The binder covered a largely helical surface of a DUF86 domain-containing protein from Actinomycetes, where exposed leucine, isoleucine and valine side chains lay beside a pair of arginines. It was a 90-residue minibinder that met this surface mainly through helices 1, 2 and 4. All structures and outcomes here were computed rather than measured, and real binding may differ.

Target sequence: MKLDTASRRRIEVFELRLRIELATIEAYHRVCQPESPLLYINNVPGRISIVIGLVPPEEVTEAAGLVRLVRHVYGRASDILHGRSSMLDAPDVIIDEWRSIVERLEDLTGVRSNASSR

Starting binder, the first reference: SNKEKISRLIKKFFEKHKVPDKIQFVIIAFAFRPGTTPEEVEQTFYILKKIGFLSEQFQKEENLEKLIKFVAALVENRKNVNEEEVEKLI

Predicted complex (target, then binder):
């Protein structure tokens, strides 16, 4: 029996959102350790900005663009998973684009690099 | 250590000025870069407060990107920034 297309897409949307959450936690730890000073784990859209602390100054403009894209993906994925938007708003070509954005985020934070370094 | 001083400075500043969460993350991203001093952090706060970049309206995406680019420019220069330079960025 095959999973229908909407089910496969919904699972991937869930996974993409989770990957964003995990990558930004890793970024926060890399920026702030050992002085984990203030900030609340609950604000994922806000936490995404922390990745600009991982890049040299000359790359900050490019990183800011990535932050904007990742925040958009996280918001759209959240809308779908909470029932505020339809899966029809996320066809395969859009999900492919979202996956590429999340992979760029994971590369920047080192999450994916560690996994693939073998 | 500088990071301990910066952490205490940031905590006081965020509480005093009720800095919105998304703006807090931008400030933290730059404040904990290697080599950053407490004096540079204070200078950055002064400038951000003066130009109004700490208000709720700067939590909107288009304004957050402007804030990030502005703080990056301040960090890259690592110079005293005078009021004329601040006015150019407005």
């Amino acid at each position: 029996m095959k999973l229908d297309t909407a089910s496969r897409r919904r699972i991937e949307v869930f996974e993409l959102r989770l990957r964003i959450e995990l990558a930004t936690i890793e970024a926060y730890h890399r920026v702030c350790q050992p002085e984990s000073p203030l900030l609340y784990i609950n604000n994922v859209p806000g936490r995404i900005s922390i990745v600009i602390g991982l890049v040299p100054p000359e790359e900050v403009t490019e990183a800011a663009g990535l932050v904007r894209l990742v925040r958009h993906v996280y918001g759209r994925a959240s809308d779908i998973l909470h029932g505020r938007s339809s899966m029809l708003d996320a066809p395969d070509v859009i999900i492919d684009e979202w996956r590429s954005i999340v992979e760029r985020l994971e590369d920047l934070t080192g999450v994916r690099s560690n996994a693939s370094s073998r | 250590s500088n990071k301990e001083k910066i952490s205490r400075l940031i905590k006081k500043f965020f509480e005093k000025h009720k800095v919105p969460d998304k703006i807090q993350f931008v400030i933290i991203a730059f404040a904990f870069r290697p080599g950053t001093t407490p004096e540079e952090v204070e200078q950055t706060f002064y400038i951000l407060k003066k130009i109004g970049f700490l208000s709720e309206q700067f939590q909107k995406e288009e304004n957050l990107e402007k804030l990030i680019k502005f703080v990056a420019a301040l960090v890259e220069n690592r110079k005293n920034v005078n009021e004329e330079e601040v006015e150019k960025l407005i």

Each step mutated the reference, meaning the best binder up to that point.

## Step 1: S7A

S7A removed the hydroxyl from a helix 1 serine that grazed target P37. The variant was predicted to perform far worse than the reference. It could not be placed reliably on the target, a loss that so faint a contact did not explain.

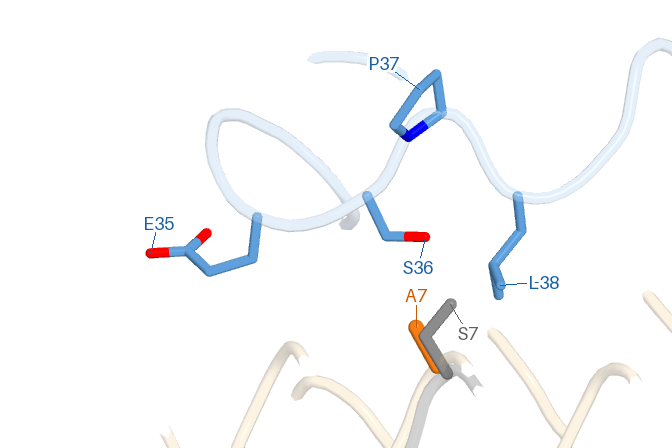
S7A near target S36 and P37, with the old side chain gray, the new one orange and target residues blue. Only one of the repeated predictions is pictured each time, with dashes for its possible hydrogen bonds; the text counts only contacts that most of the models share.

## Step 2: F14W and E65K

F14W enlarged a helix 1 residue with no stable target contact, while E65K reversed a helix 4 charge paired with target R68. Incorporating both sharply reduced predicted affinity, and no clear binding mode emerged. Repulsion from R68 was plausible, although the tryptophan may have contributed.

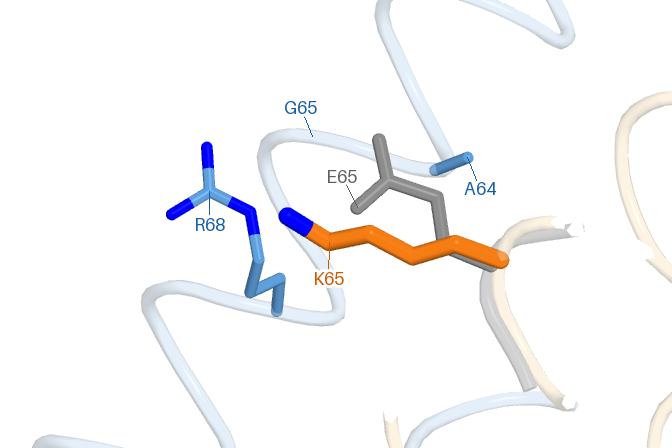
E65K overlaid on the reference pose, near target R68.

## Step 3: I68Y

I68Y replaced a helix 4 isoleucine resting against target I52. The result was a looser binder in the model. The tyrosine touched target I52 and A64 and hydrogen-bonded to S49 and R71, but these bonds perhaps failed to repay the cost of accommodating a large, polar-tipped ring.

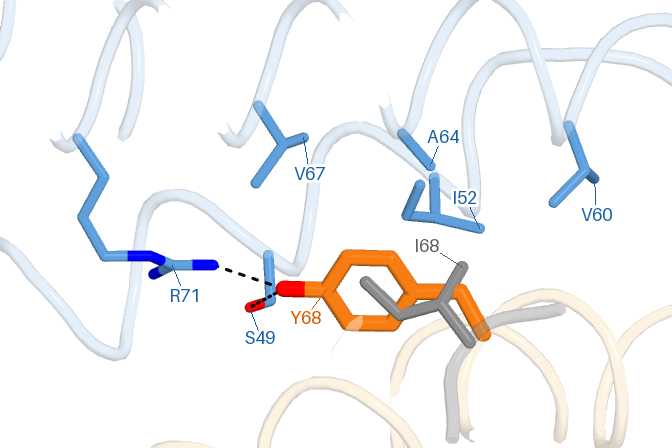
I68Y among target S49, I52, A64 and R71.

## Step 4: Q24I and F32E

In helix 2, Q24I altered a contact with target L39, and F32E one with target V31. With these mutations the modelled complex weakened greatly and lost its defined arrangement. A carboxylate probably suited the nonpolar valine poorly, but the two effects were not separated.

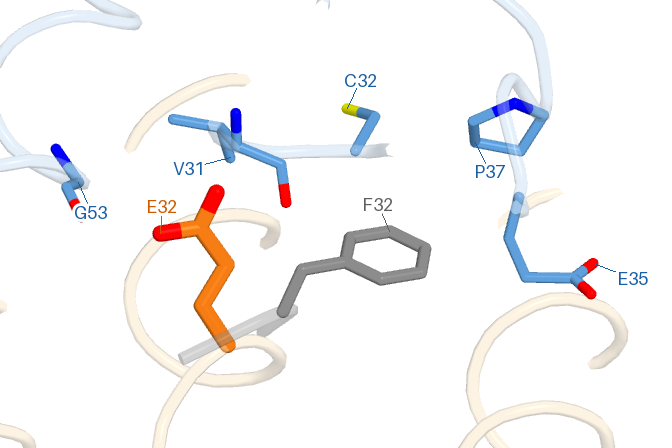
F32E overlaid on the reference pose, near target V31 and C32.

## Step 5: K11V

K11V shortened a helix 1 lysine lying against target L38. The variant was expected to bind much less tightly, and its placement was uncertain. Valine may have lacked the necessary reach, and its branched shape generally suits helices poorly.

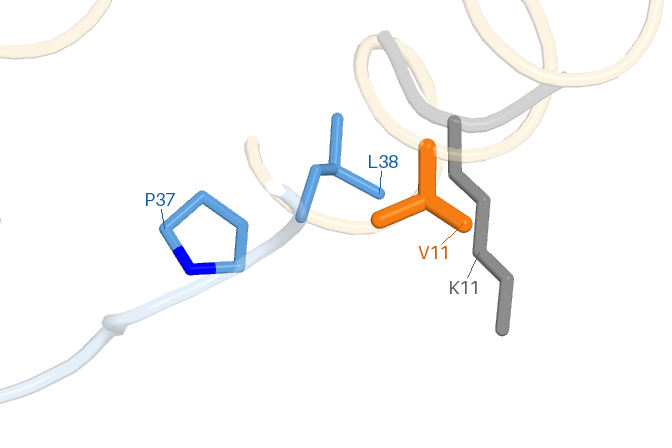
K11V overlaid on the reference pose, beside target P37 and L38.

## Step 6: R33K and A72S

R33K changed a loop arginine that hydrogen-bonded to the target backbone at I52 and V55, and A72S a helix 4 alanine touching target V60. Predicted performance fell far below the reference, leaving no dependable contacts. Either lysine's smaller hydrogen-bonding group or serine's polarity could have been responsible.

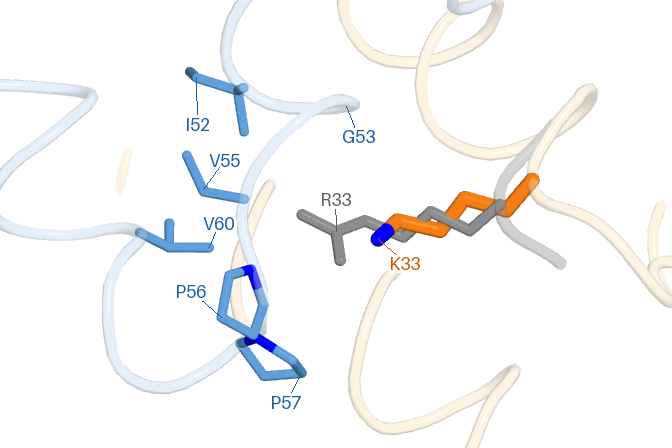
R33K near target I52, G53 and V55.

## Step 7: E61K

E61K reversed the charge of a helix 4 glutamate that lay against target R68 and formed a salt bridge with R71. Incorporating it greatly reduced computed affinity. No convincing complex remained, probably because the lysine faced two positive arginines.

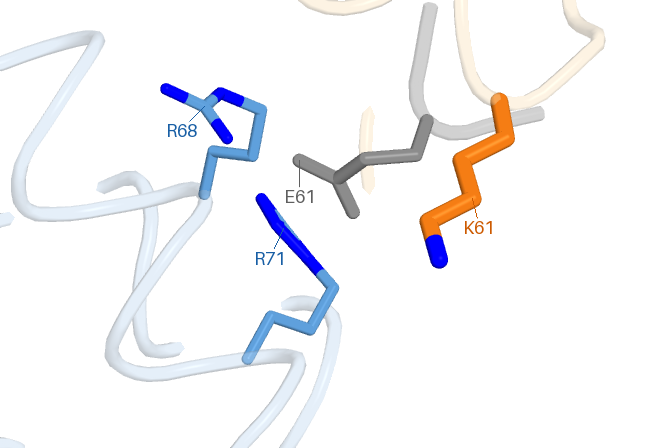
E61K overlaid on the reference pose, facing target R68 and R71.

## Step 8: I10R and D21S

I10R put a charge where helix 1 touched target L38, and D21S replaced a helix 2 aspartate hydrogen-bonded to target N43. The pair gave a far looser predicted binder of uncertain orientation. The cause may have been disrupted nonpolar packing, a lost hydrogen bond, or both.

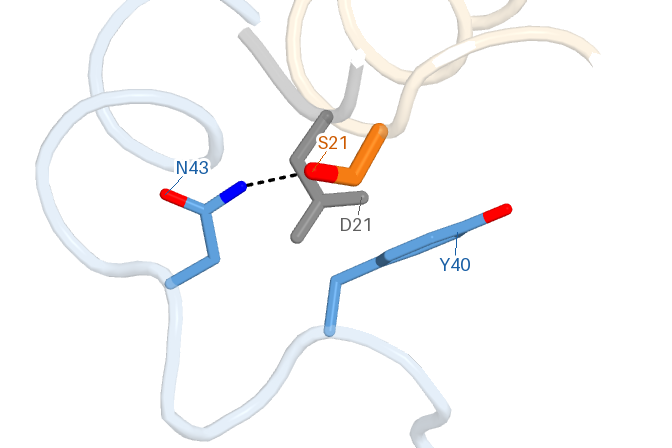
D21S near target Y40 and N43.

## Step 9: L64G

L64G removed a helix 4 side chain that only brushed target R71. Owing to this mutation, the modelled complex weakened, and its geometry became unclear. With so little contact at stake, glycine may instead have destabilized the helix.

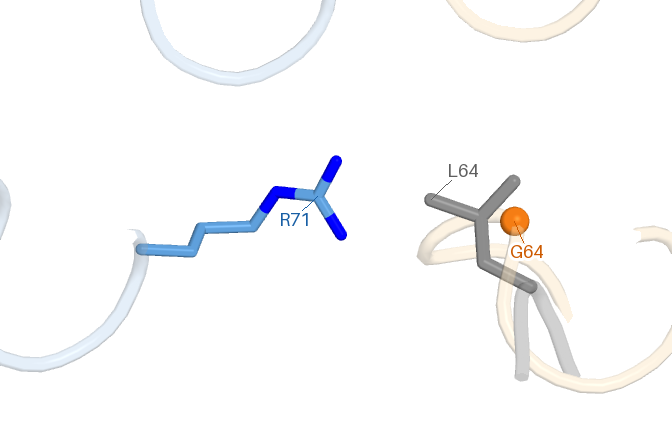
L64G beside target R71.

## Step 10: F25W

F25W enlarged a helix 2 ring nestled against target Y28, L39, G46 and R47. The variant was expected to bind less tightly than the reference. It found no reliable position, suggesting that the site had no room for an indole.

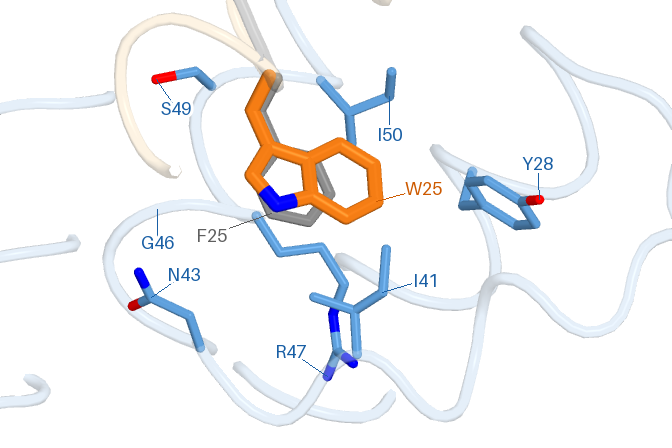
F25W among target Y28, G46 and R47.

## Step 11: F25G

F25G removed the same ring from its place against target Y28, L39, G46 and R47. The variant was predicted to perform far better and became the reference. Glycine only skimmed target I41, G46, S49 and I50, but its neighbours gained contacts. Binder K22 made a backbone hydrogen bond with target S49 and leaned on R71, while binder I28 reached target I41. Despite its own contacts, the phenylalanine had probably held helix 2 away from the surface.

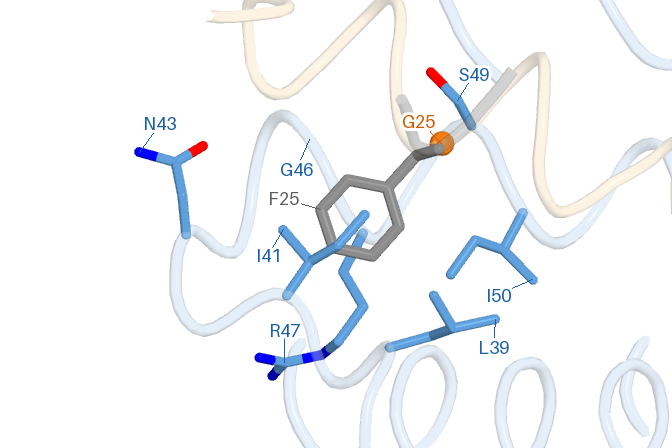
F25G near target I41, G46, S49 and I50.

## Step 12: S7A and K22R

S7A removed a hydroxyl now bonded to target S36, and K22R replaced the helix 2 lysine contacting target P45, S49 and R71. Together they sharply reduced predicted affinity. The alanine grazed target L39, and the arginine kept S49 and R71 but left P45. New contacts from binder D21 to target N43 and binder K69 to target T61 evidently did not compensate.

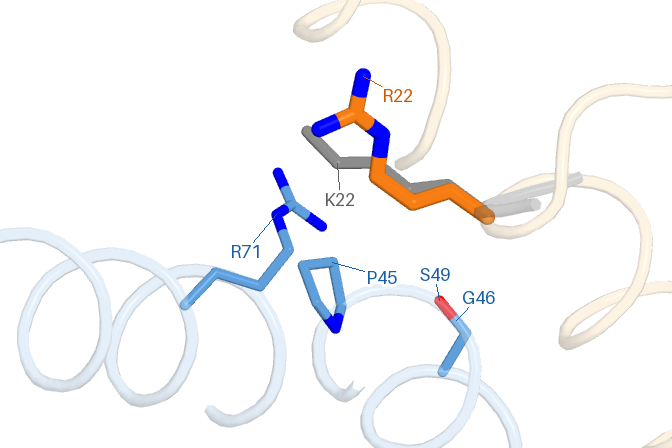
K22R near target P45, S49 and R71.

## Step 13: K22R

K22R was next made alone, at the same lysine between target P45 and R71. The result was a much looser predicted binder. The bond to target S49 survived, but the P45 contact vanished, and binder E61 lost its packing against target R68 and R71. Although binder D21 and E65 gained contacts, the bulkier cation probably crowded the like-charged R71.

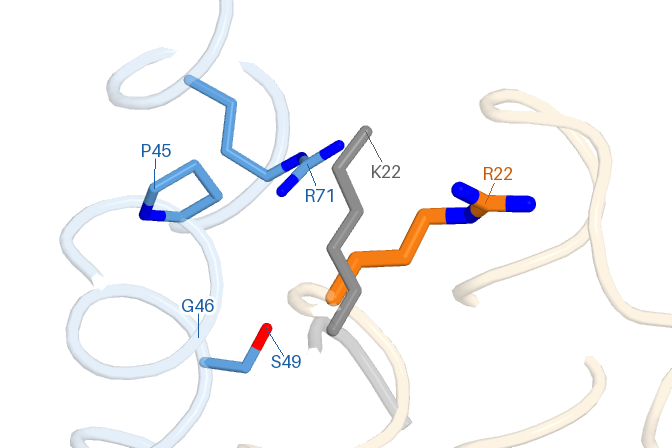
K22R beside target P45, G46 and R71.

## Step 14: E61Y

E61Y put a neutral ring in place of the glutamate that touched target R68 and paired with R71. The modelled complex weakened greatly as a result. Tyrosine made no lasting target contact, and binder D21 and K22 lost their packing against target I41 and P45, respectively. As with E61K, the missing negative charge was the likely cause.

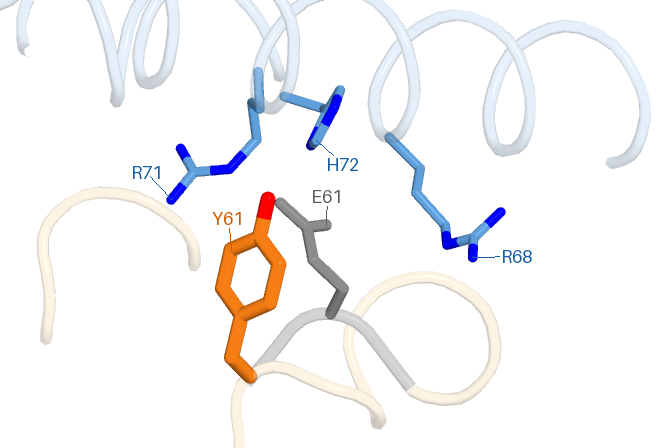
E61Y near target R68, R71 and H72.

## Step 15: S7A and F30L

S7A removed the hydrogen bond to target S36, while F30L replaced a helix 2 ring seated on target I52 and V60. The variant was expected to bind far less tightly. Alanine met target L39, but leucine scarcely reached I52, and binder K22 and I28 lost hold of target P45 and I50, respectively. Leucine may have underfilled the patch, though its effect was not isolated.

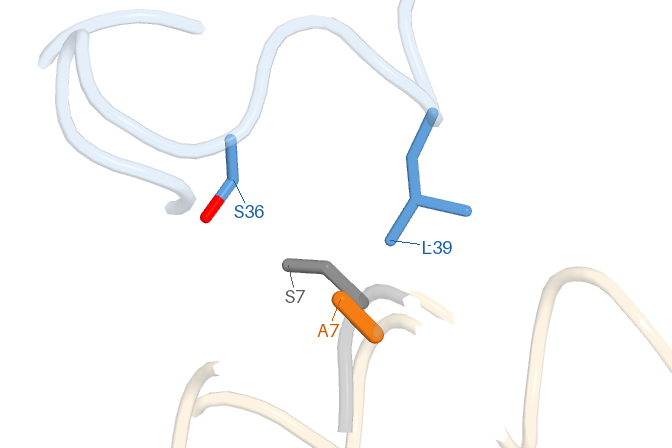
S7A beside target S36 and L39.

## Step 16: I28V

I28V trimmed a helix 2 residue set against target L39, I41 and I50. The variant performed worse than the reference in the prediction. Valine kept those partners, but binder D21 traded target I41 for a hydrogen bond to N43, and binder F32 lost target L39. The smaller side chain may have loosened the surrounding packing.

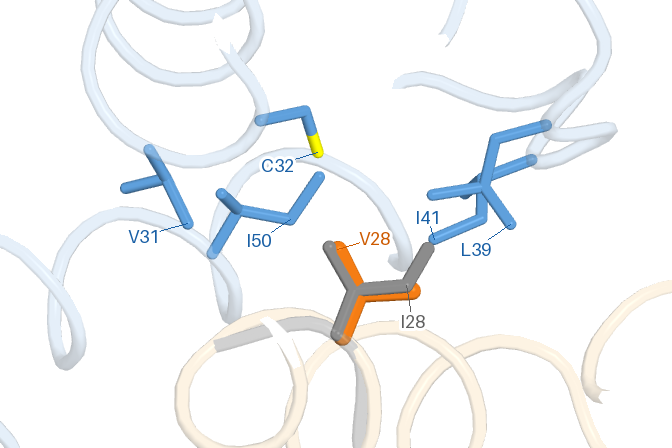
I28V among target L39, I41 and I50.

## Step 17: K3R and F45L

K3R changed a helix 1 lysine hydrogen-bonded to target Q33, and F45L a helix 3 residue without a consistent target contact. Incorporating both boosted predicted affinity, and this variant became the reference. The arginine hydrogen-bonded to the backbone of target V31, while the leucine stayed out of the interface. The new bond may have anchored helix 1, but an effect of F45L within the binder was also possible.

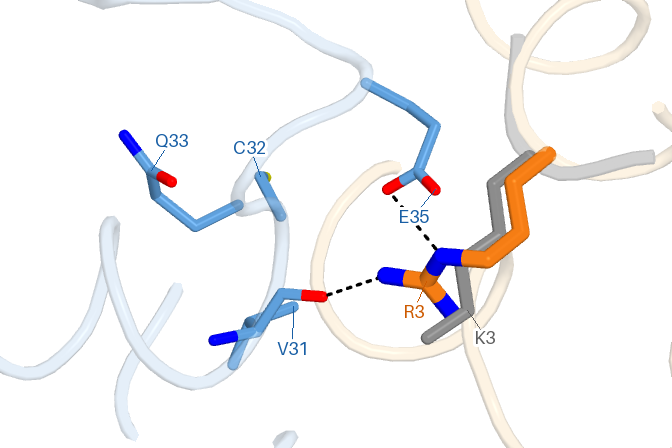
K3R near target V31 and Q33.

## Step 18: E61D

E61D shortened the glutamate lying against target R68 and R71 without changing its charge. The result was a looser binder in the model. Aspartate kept the R68 contact and the salt bridge but no longer packed against R71, suggesting that reach mattered as well as charge.

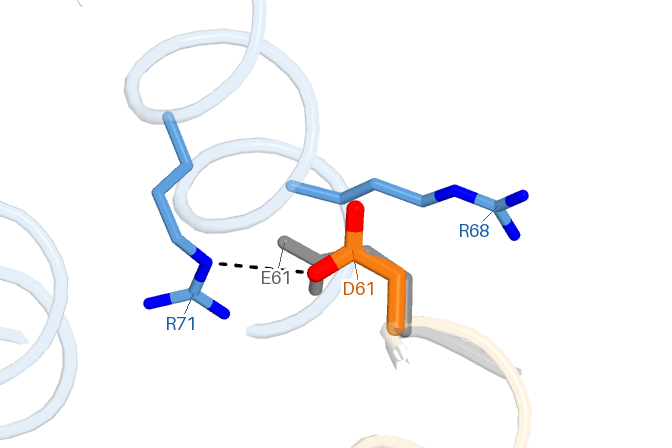
E61D facing target R68 and R71.

## Step 19: S7A and F30K

S7A changed a serine now resting on target L39, and F30K replaced the ring covering target I52 and V60. Owing to the pair, the computed complex weakened greatly and had no trustworthy arrangement. A charge on that nonpolar patch was probably costly, although S7A alone had also been damaging earlier.

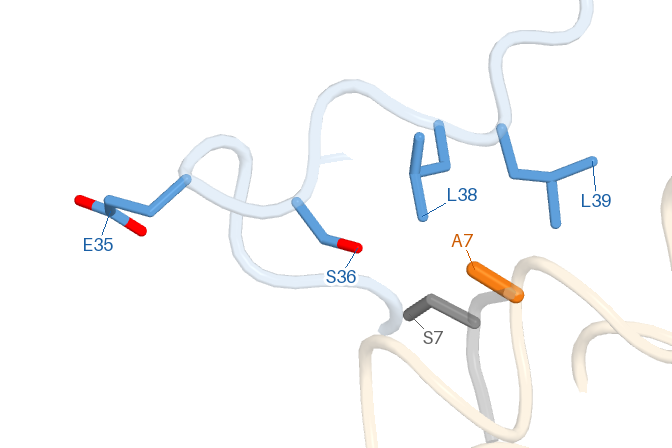
S7A near target S36, L38 and L39.

## The resulting design

The best design carried K3R, F25G and F45L. It was predicted to bind far better than the starting binder, with a confidently modelled interface.

Final sequence: SNREKISRLIKKFFEKHKVPDKIQGVIIAFAFRPGTTPEEVEQTLYILKKIGFLSEQFQKEENLEKLIKFVAALVENRKNVNEEEVEKLI

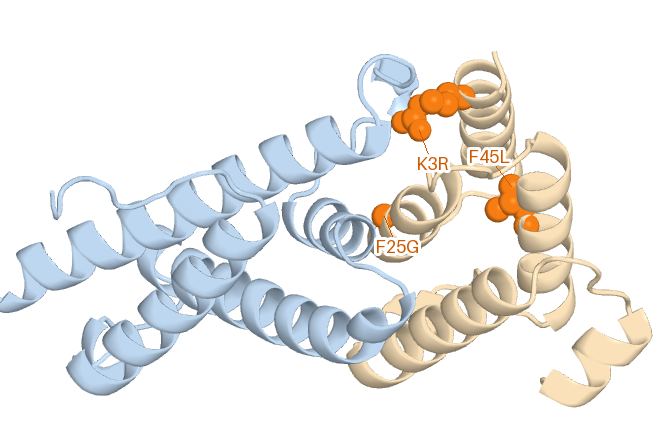
The final complex, with the target pale blue, the binder pale orange and the K3R, F25G and F45L sites as orange spheres.

The predictions favored a helix 2 that could lie close to the target, with glycine at binder position 25. Around it, nonpolar binder residues I28, A29, F30, F32 and I68 covered target V31, L39, I41, I50, I52 and V60. Among the binder's polar positions, they favored lysine at 22 and glutamate at 61, whose length and charge both suited target R71. The best design also kept S7 and K11, paired E65 with target R68, and offered R3 and R33 to the target backbone, although positions 3, 33 and 65 were never mutated alone.

The predictions argued against aromatic bulk at binder position 25, tyrosine at 68, arginine at 22, loss of the acid at 61, and the smaller side chains tried at 7, 11, 28 and 64. Less directly, they also disfavored charges against the target's nonpolar patches.